# Tuning a minibinder against a SnoaL-like protein

The target is a SnoaL-like domain-containing protein, and the sequence used here may cover just one domain of it. The binding site combines a helix, parts of several strands and the loops around them. The binder is a helical miniprotein of 82 residues.

Target sequence: MKLTRNEIKQLLRGWNHAWARHDLDMVMTFFHDDIFFENWTGACIKGVKALRKAWEPWFINHGNFRFLEQETFIDEQHQKVLYRWVLEWPSTEPGFEDKQEIRKGVDVIHFQDGKIINKLTYTKTTIEIDDKRLPLHL

Starting binder: SKKETYKEVQELGRQFRLEVREIEKNNSDKAEIRRLGRKAYRKYRKRAKKVLEKNGIEADEDFLDFATMILFGSRPLLVLMD

Predicted complex (target, then binder):
Amino acid sequence: MKLTRNEIKQLLRGWNHAWARHDLDMVMTFFHDDIFFENWTGACIKGVKALRKAWEPWFINHGNFRFLEQETFIDEQHQKVLYRWVLEWPSTEPGFEDKQEIRKGVDVIHFQDGKIINKLTYTKTTIEIDDKRLPLHL
Amino acid sequence: SKKETYKEVQELGRQFRLEVREIEKNNSDKAEIRRLGRKAYRKYRKRAKKVLEKNGIEADEDFLDFATMILFGSRPLLVLMD
Repeated sequence: MKLTRNEIKQLLRGWNHAWARHDLDMVMTFFHDDIFFENWTGACIKGVKALRKAWEPWFINHGNFRFLEQETFIDEQHQKVLYRWVLEWPSTEPGFEDKQEIRKGVDVIHFQDGKIINKLTYTKTTIEIDDKRLPLHL
Repeated sequence: SKKETYKEVQELGRQFRLEVREIEKNNSDKAEIRRLGRKAYRKYRKRAKKVLEKNGIEADEDFLDFATMILFGSRPLLVLMD
């Protein structure tokens, strides 16, 4: 069953709310059982059980991470969304421990049967800490 | 608890990052830095696996790949990439 544009908007509000509450149980309700997730590193996870397990450490020790929606493009016909975000979270960079680290990225999201079945994540190759732009590698 | 366990793994990640920082300070050859960094990563990844399993958390290789990306930070992955 295809979602209308307004249904997709409403789903994405619930999605953003679940992430903002750091509620992994709620977040996992948005996924199709056959979810394919590709992280910004290229690592892939298939299926809801594997995805929940992979994200569990992060959600338990979340450090008050925040995803801030920047813009959203909805292709109702093909049931696809481009979601541009900013991630604010505590840095683990030596010398910057617990300072706010900012990452910018996009998700390409596919819906099937009203559930997210593909989540393809891409980020900038730099991060921002204390007004400094740092590369992801030395 | 799972929270305390994951915090322990995060501490191993911090120790790993400090070791990589020392490797970079003491070496000028990029190939040697990558070799020593990979060795350090494998050491701390193995320790993280033991901490997880001691506390009843199954830690296969796929889980460790994602957990270390989150709990060790993204830079361990970049040190290991070619």

On the target, the site includes the helical stretch from K53 to I60, a patch from F37 to I45, the segment from W89 to G95 with nearby E101, and the tail from L134 to L138. No experiments stand behind the structures or binding outcomes below; all are computed predictions.

Each step mutates the parent sequence, meaning the best design so far, and is compared with it. Mutations always refer to the binder.

## 1. R75L and V79Y

R75 sits in a binder loop and V79 in helix 4. Their contacts are unknown, because the starting design cannot be placed reliably on the target. Modeling suggests that, with R75L and V79Y, the binder loses affinity. The variant has no dependable pose either, so contacts cannot explain the loss. The parent sequence stays.

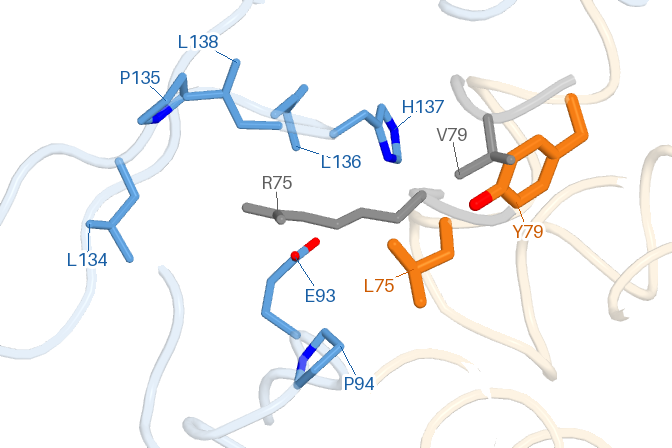
R75L and V79Y near target E93, P94 and L134 to L138, with old side chains in gray, new ones in orange and target residues in blue. Dashes in these pictures mark polar contacts in a single prediction; the description keeps to bonds found in a majority of the models.

## 2. E58D

E58D shortens an acidic loop residue whose contacts are likewise unknown. Predicted binding stays about where it was. D58 forms a salt bridge with target K53 and hydrogen bonds to it through the binder backbone. The charges suit each other, but the pairing brings no clear advantage, and E58 is kept.

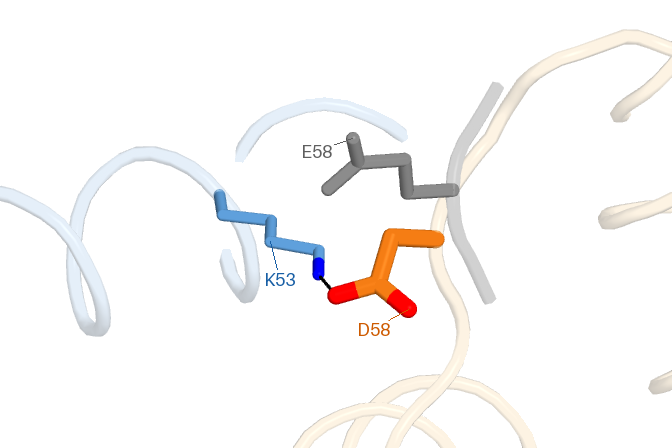
E58D beside target K53.

## 3. R17Y and F63W

R17Y in helix 1 and F63W in helix 3 put large aromatics at two positions with no assignable partners. Binding drops, per the model. The complex remains too uncertain to show why, or which mutation is responsible. Neither is carried forward.

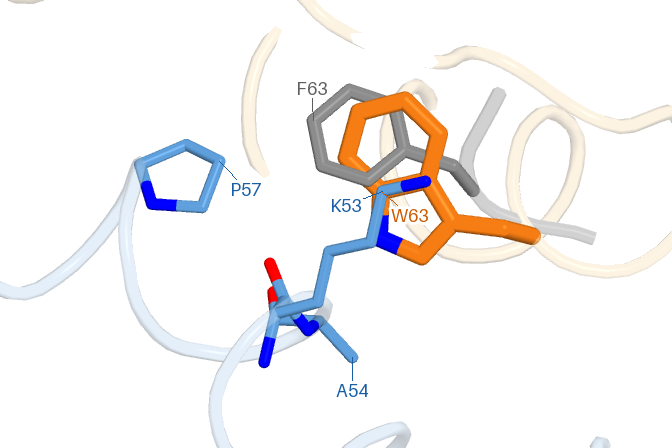
F63W with target K53, A54 and P57.

## 4. K3R

K3R trades one positive side chain for another early in helix 1, where the parent's contacts are undefined. Per the model, binding moves neither clearly up nor down. Preserving the charge may make this a mild change, though there is still no trustworthy pose to inspect. K3 stays.

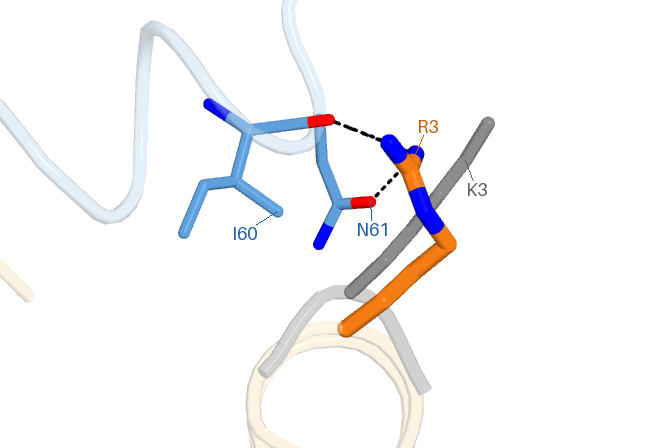
K3R near target I60 and N61.

## 5. G73R

G73 is a loop residue with no side chain and no established contacts. G73R yields a binder predicted to grip the target far more firmly than the parent sequence does.

The complex is now well defined. R73 lies against target W89 and T92, hydrogen bonds to the backbone of P90 and forms a salt bridge with E101, while its own backbone bonds to T92. Arginine probably suits this spot because its long stem can pack while its charged tip reaches polar partners. That seems to outweigh the like charge of nearby target R103. G73R joins the parent sequence.

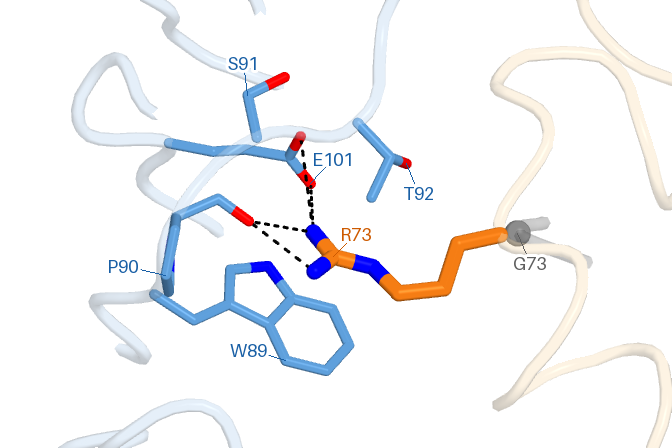
G73R among target W89, P90, S91, T92 and E101.

## 6. V79E

V79, in helix 4, rests against target H137. Modeling suggests that the binder gains affinity with V79E. E79 still touches H137, and it also packs against target L138 and hydrogen bonds to its backbone. Binder R34 now reaches L138 too. The likely benefit is a better hold on the target's tail, including a bond that valine's side chain cannot make. V79E is carried forward.

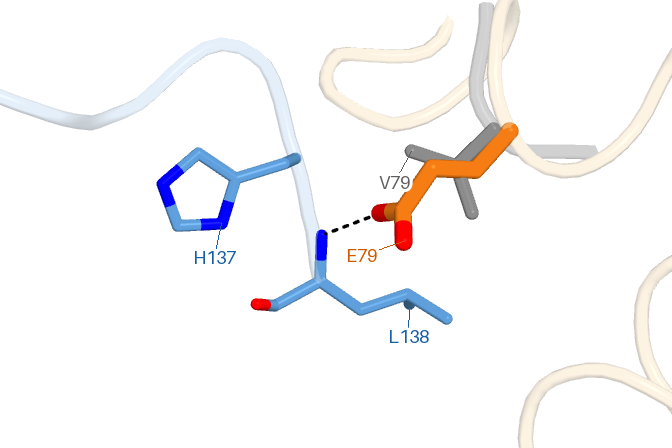
V79E beside target H137 and L138.

## 7. K2H and Y6K

K2H and Y6K both alter helix 1. K2 touches target E56 and I60 and forms a salt bridge with E56. Y6 hydrogen bonds to E56 and lies across E56, P57 and I60. With both mutations, predicted binding goes down sharply.

The binder no longer settles into a reliable position. Losing a charge pair and an aromatic surface together plausibly loosens this end of the interface, but the two effects cannot be separated. The parent sequence stands.

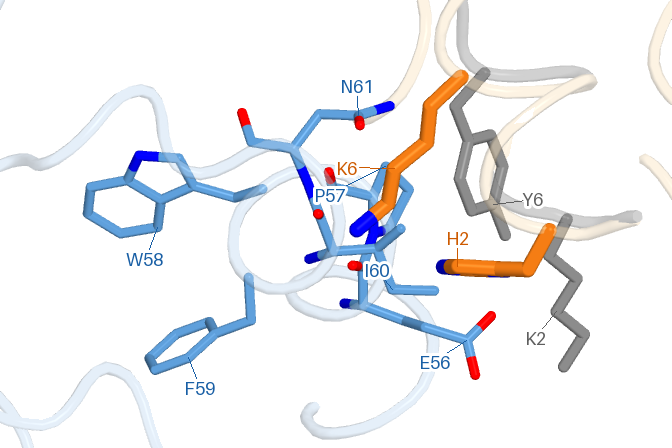
Y6K and K2H, laid onto the parent's pose, with target E56 through N61.

## 8. R34A

R34, in helix 2, leans on target L138, and R34A cuts its side chain back to a methyl group. Binding drops steeply, per the model, and the placement becomes uncertain. Alanine is presumably too short to support the target's tail, although an effect on the binder's own structure is also possible. R34 is retained.

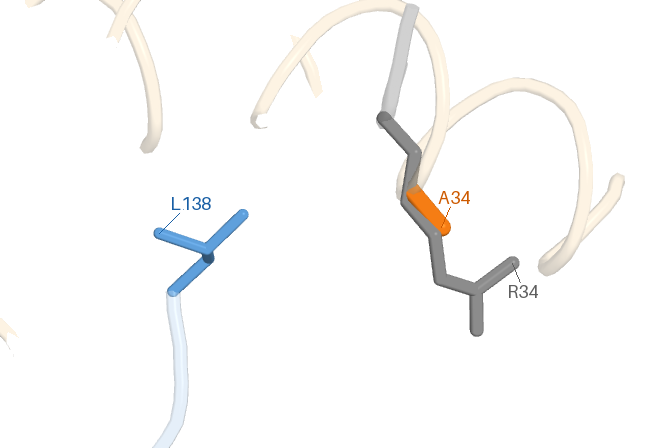
R34A next to target L138.

## 9. R21Y and M69D

R21 in helix 1 touches target P94, and M69 in helix 3 touches target T41. Per the model, binding after R21Y and M69D is roughly level with the parent sequence.

Y21 keeps the P94 contact. D69 hydrogen bonds to target N39 and T41 and also meets W40. Elsewhere, binder Q10 and V20 gain contacts, while R17 exchanges target T92 and P94 for a salt bridge with E93. These changes may cancel out, or the cost of stripping water from aspartate may offset its new bonds. Neither mutation is kept.

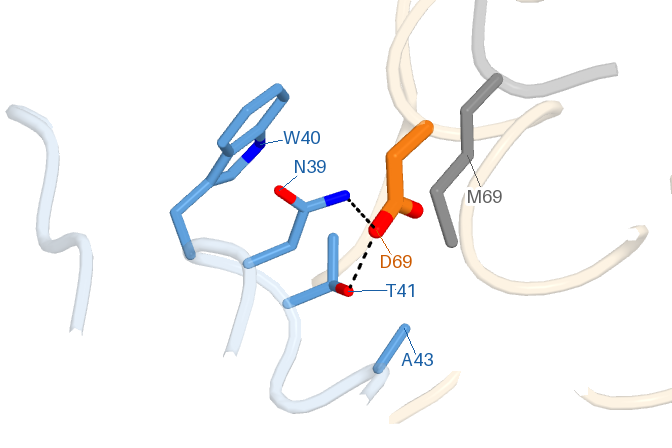
M69D with target N39, W40, T41 and A43.

## 10. K3F

In the current parent, K3 lies against target I60 and hydrogen bonds to its backbone. K3F yields a binder expected to grip the target far less firmly. No convincing pose emerges. Phenylalanine cannot donate that hydrogen bond, whereas the arginine tolerated in step 4 could, although that comparison involved a different parent. K3 remains.

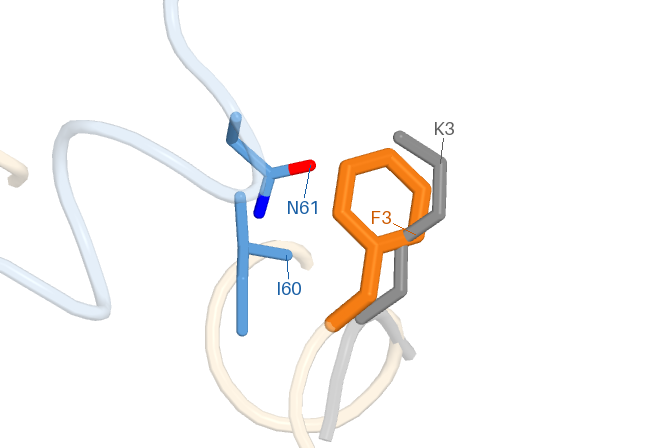
K3F, laid onto the parent's pose, near target I60 and N61.

## 11. K7Q

K7, in helix 1, only grazes target N61. Modeling suggests that the binder loses a great deal of affinity with K7Q.

Q7 brushes N61 just as lightly, so the local contact does not explain the result. Farther away, binder Q10 loses its packing with N61, and K30 and R34 lose contacts with target L138, while M69 and L78 pick up others. Removing the charge may shift how the whole binder sits. The mutation is dropped.

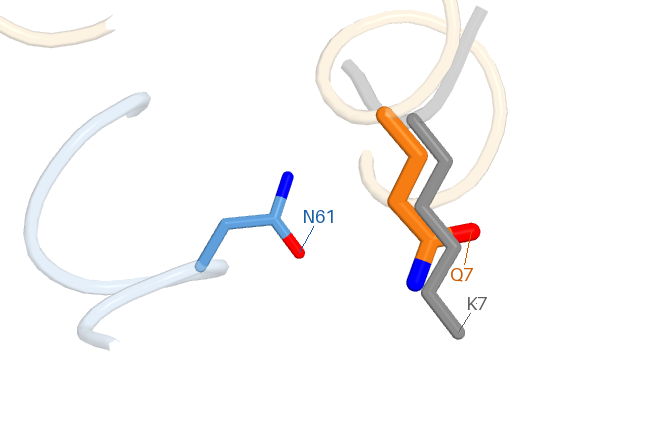
K7Q beside target N61.

## 12. K7R and R17Q

K7R changes the same lysine at the fringe of target N61. R17Q replaces an arginine that packs against target T92 and P94 and hydrogen bonds to the T92 backbone. Predicted binding goes down a long way. The variant cannot be positioned with confidence. Weaker packing on the target loop is one possible cause, but position 7 is sensitive too, so neither mutation can be singled out. The parent sequence is unchanged.

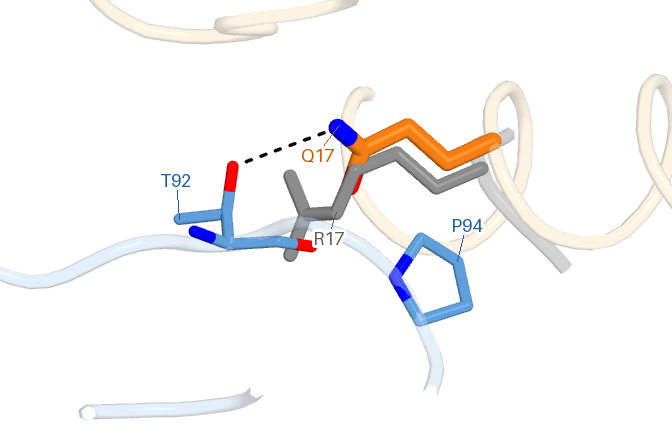
R17Q with target T92 and P94.

## 13. D62V and P76F

D62, in helix 3, has no consistent partner on the target, while loop residue P76 touches target H137 and L138. With D62V and P76F, binding rises, per the model.

V62 also makes no lasting contact, and F76 meets the same tail residues as proline. Binder E24 and R75 actually give up some contacts with the tail. The aromatic ring may fit that surface better, or either mutation may help the binder's own shape, but the contacts do not settle it. Both enter the parent sequence.

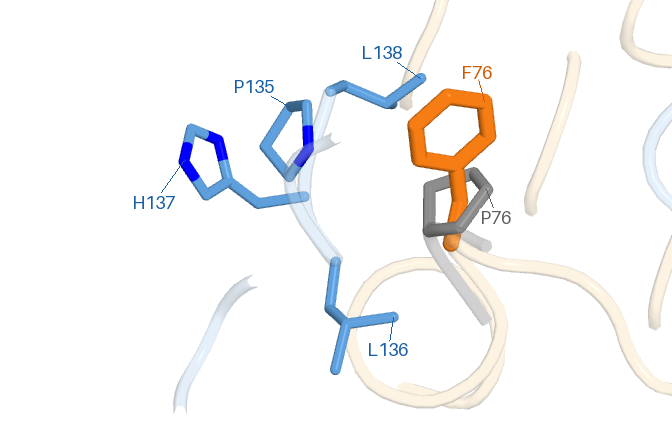
P76F alongside target P135, L136, H137 and L138.

## 14. M69Q and F76Y

M69Q and F76Y add polar groups where M69 meets target T41 and F76 meets target H137 and L138. Per the model, binding moves little in either direction. Q69 hydrogen bonds to target N39 and T41, and Y76 keeps the same partners as phenylalanine. As in step 9, extra hydrogen bonds at position 69 come without a net gain, perhaps because they only replace bonds to water. M69 and F76 stay.

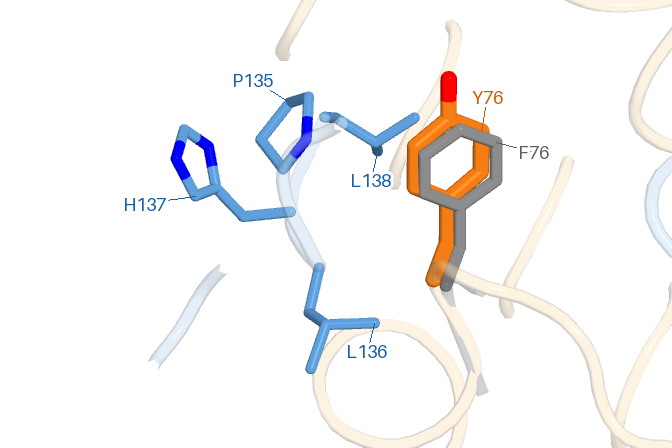
F76Y alongside target P135 through L138.

## 15. R17M and I70L

R17 contacts target T92 and P94, and I70 in helix 3 sits against target W58. R17M with I70L yields a binder predicted to grip about as firmly as the parent sequence.

M17 preserves the packing but loses the hydrogen bond to T92. L70 touches target W40 as well as W58, and binder Q10 and E24 gain contacts. A long side chain may matter more than charge at position 17, unless the other gains mask a loss. The pair is not adopted.

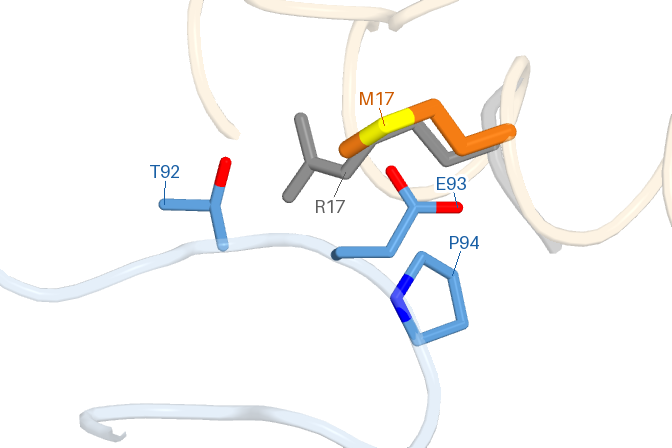
R17M near target T92, E93 and P94.

## 16. R21S and E58W

R21 rests on target P94, and E58 uses its backbone to hydrogen bond with target K53. Modeling suggests that the binder loses much of its affinity with R21S and E58W.

Both contacts survive. Binder R75 loses target L136 and binder E24 gains target L138, which hardly explains so large a change. Serine offers less packing surface, and tryptophan removes a negative charge near K53, so either could contribute. The parent sequence is kept.

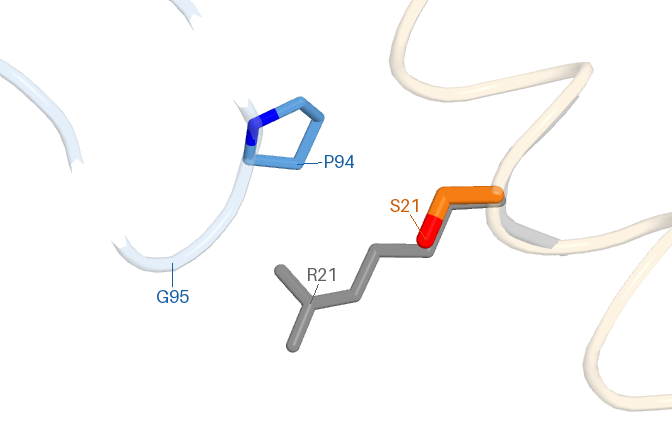
R21S beside target P94 and G95.

## What this target wants from a binder

The best design in the series comes from step 13 and carries D62V, G73R, P76F and V79E. Its modeled interface is well defined, and it is predicted to bind far better than the start.

Final binder: SKKETYKEVQELGRQFRLEVREIEKNNSDKAEIRRLGRKAYRKYRKRAKKVLEKNGIEADEVFLDFATMILFRSRFLLELMD

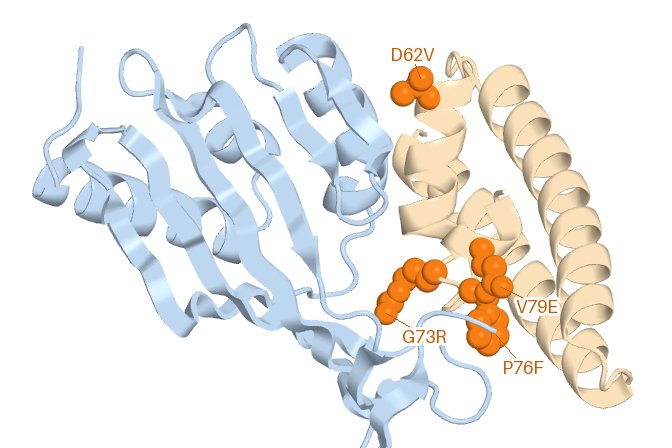
The whole final complex, with the target in pale blue, the binder in pale orange and the side chains that differ from the start as orange spheres.

The predictions most clearly favor arginine at binder position 73, where it packs against target W89 and T92 and pairs with E101. They also favor a firm hold on the target's tail, with glutamate at 79 to bond with the L138 backbone and the long arginine at 34 to pack against that residue. Phenylalanine or tyrosine appears to fit at 76, although neither is tested alone.

Along the target helix, the favored design keeps binder K2, K3 and Y6, which combine polar bonds with packing around target E56 and I60. Binder F63, F66, I70 and L71 supply a hydrophobic face for that helix and the neighboring strands, and R75 pairs with target E93. Their individual contributions are not isolated. Position 69 seems to accept polar or nonpolar side chains, and 17 appears to accept methionine as well as arginine.

The predictions argue against trimming 34 to alanine, putting phenylalanine at 3, replacing K2 and Y6 together, or combining serine at 21 with tryptophan at 58. They also favor leaving K7 alone, however slight its contact looks.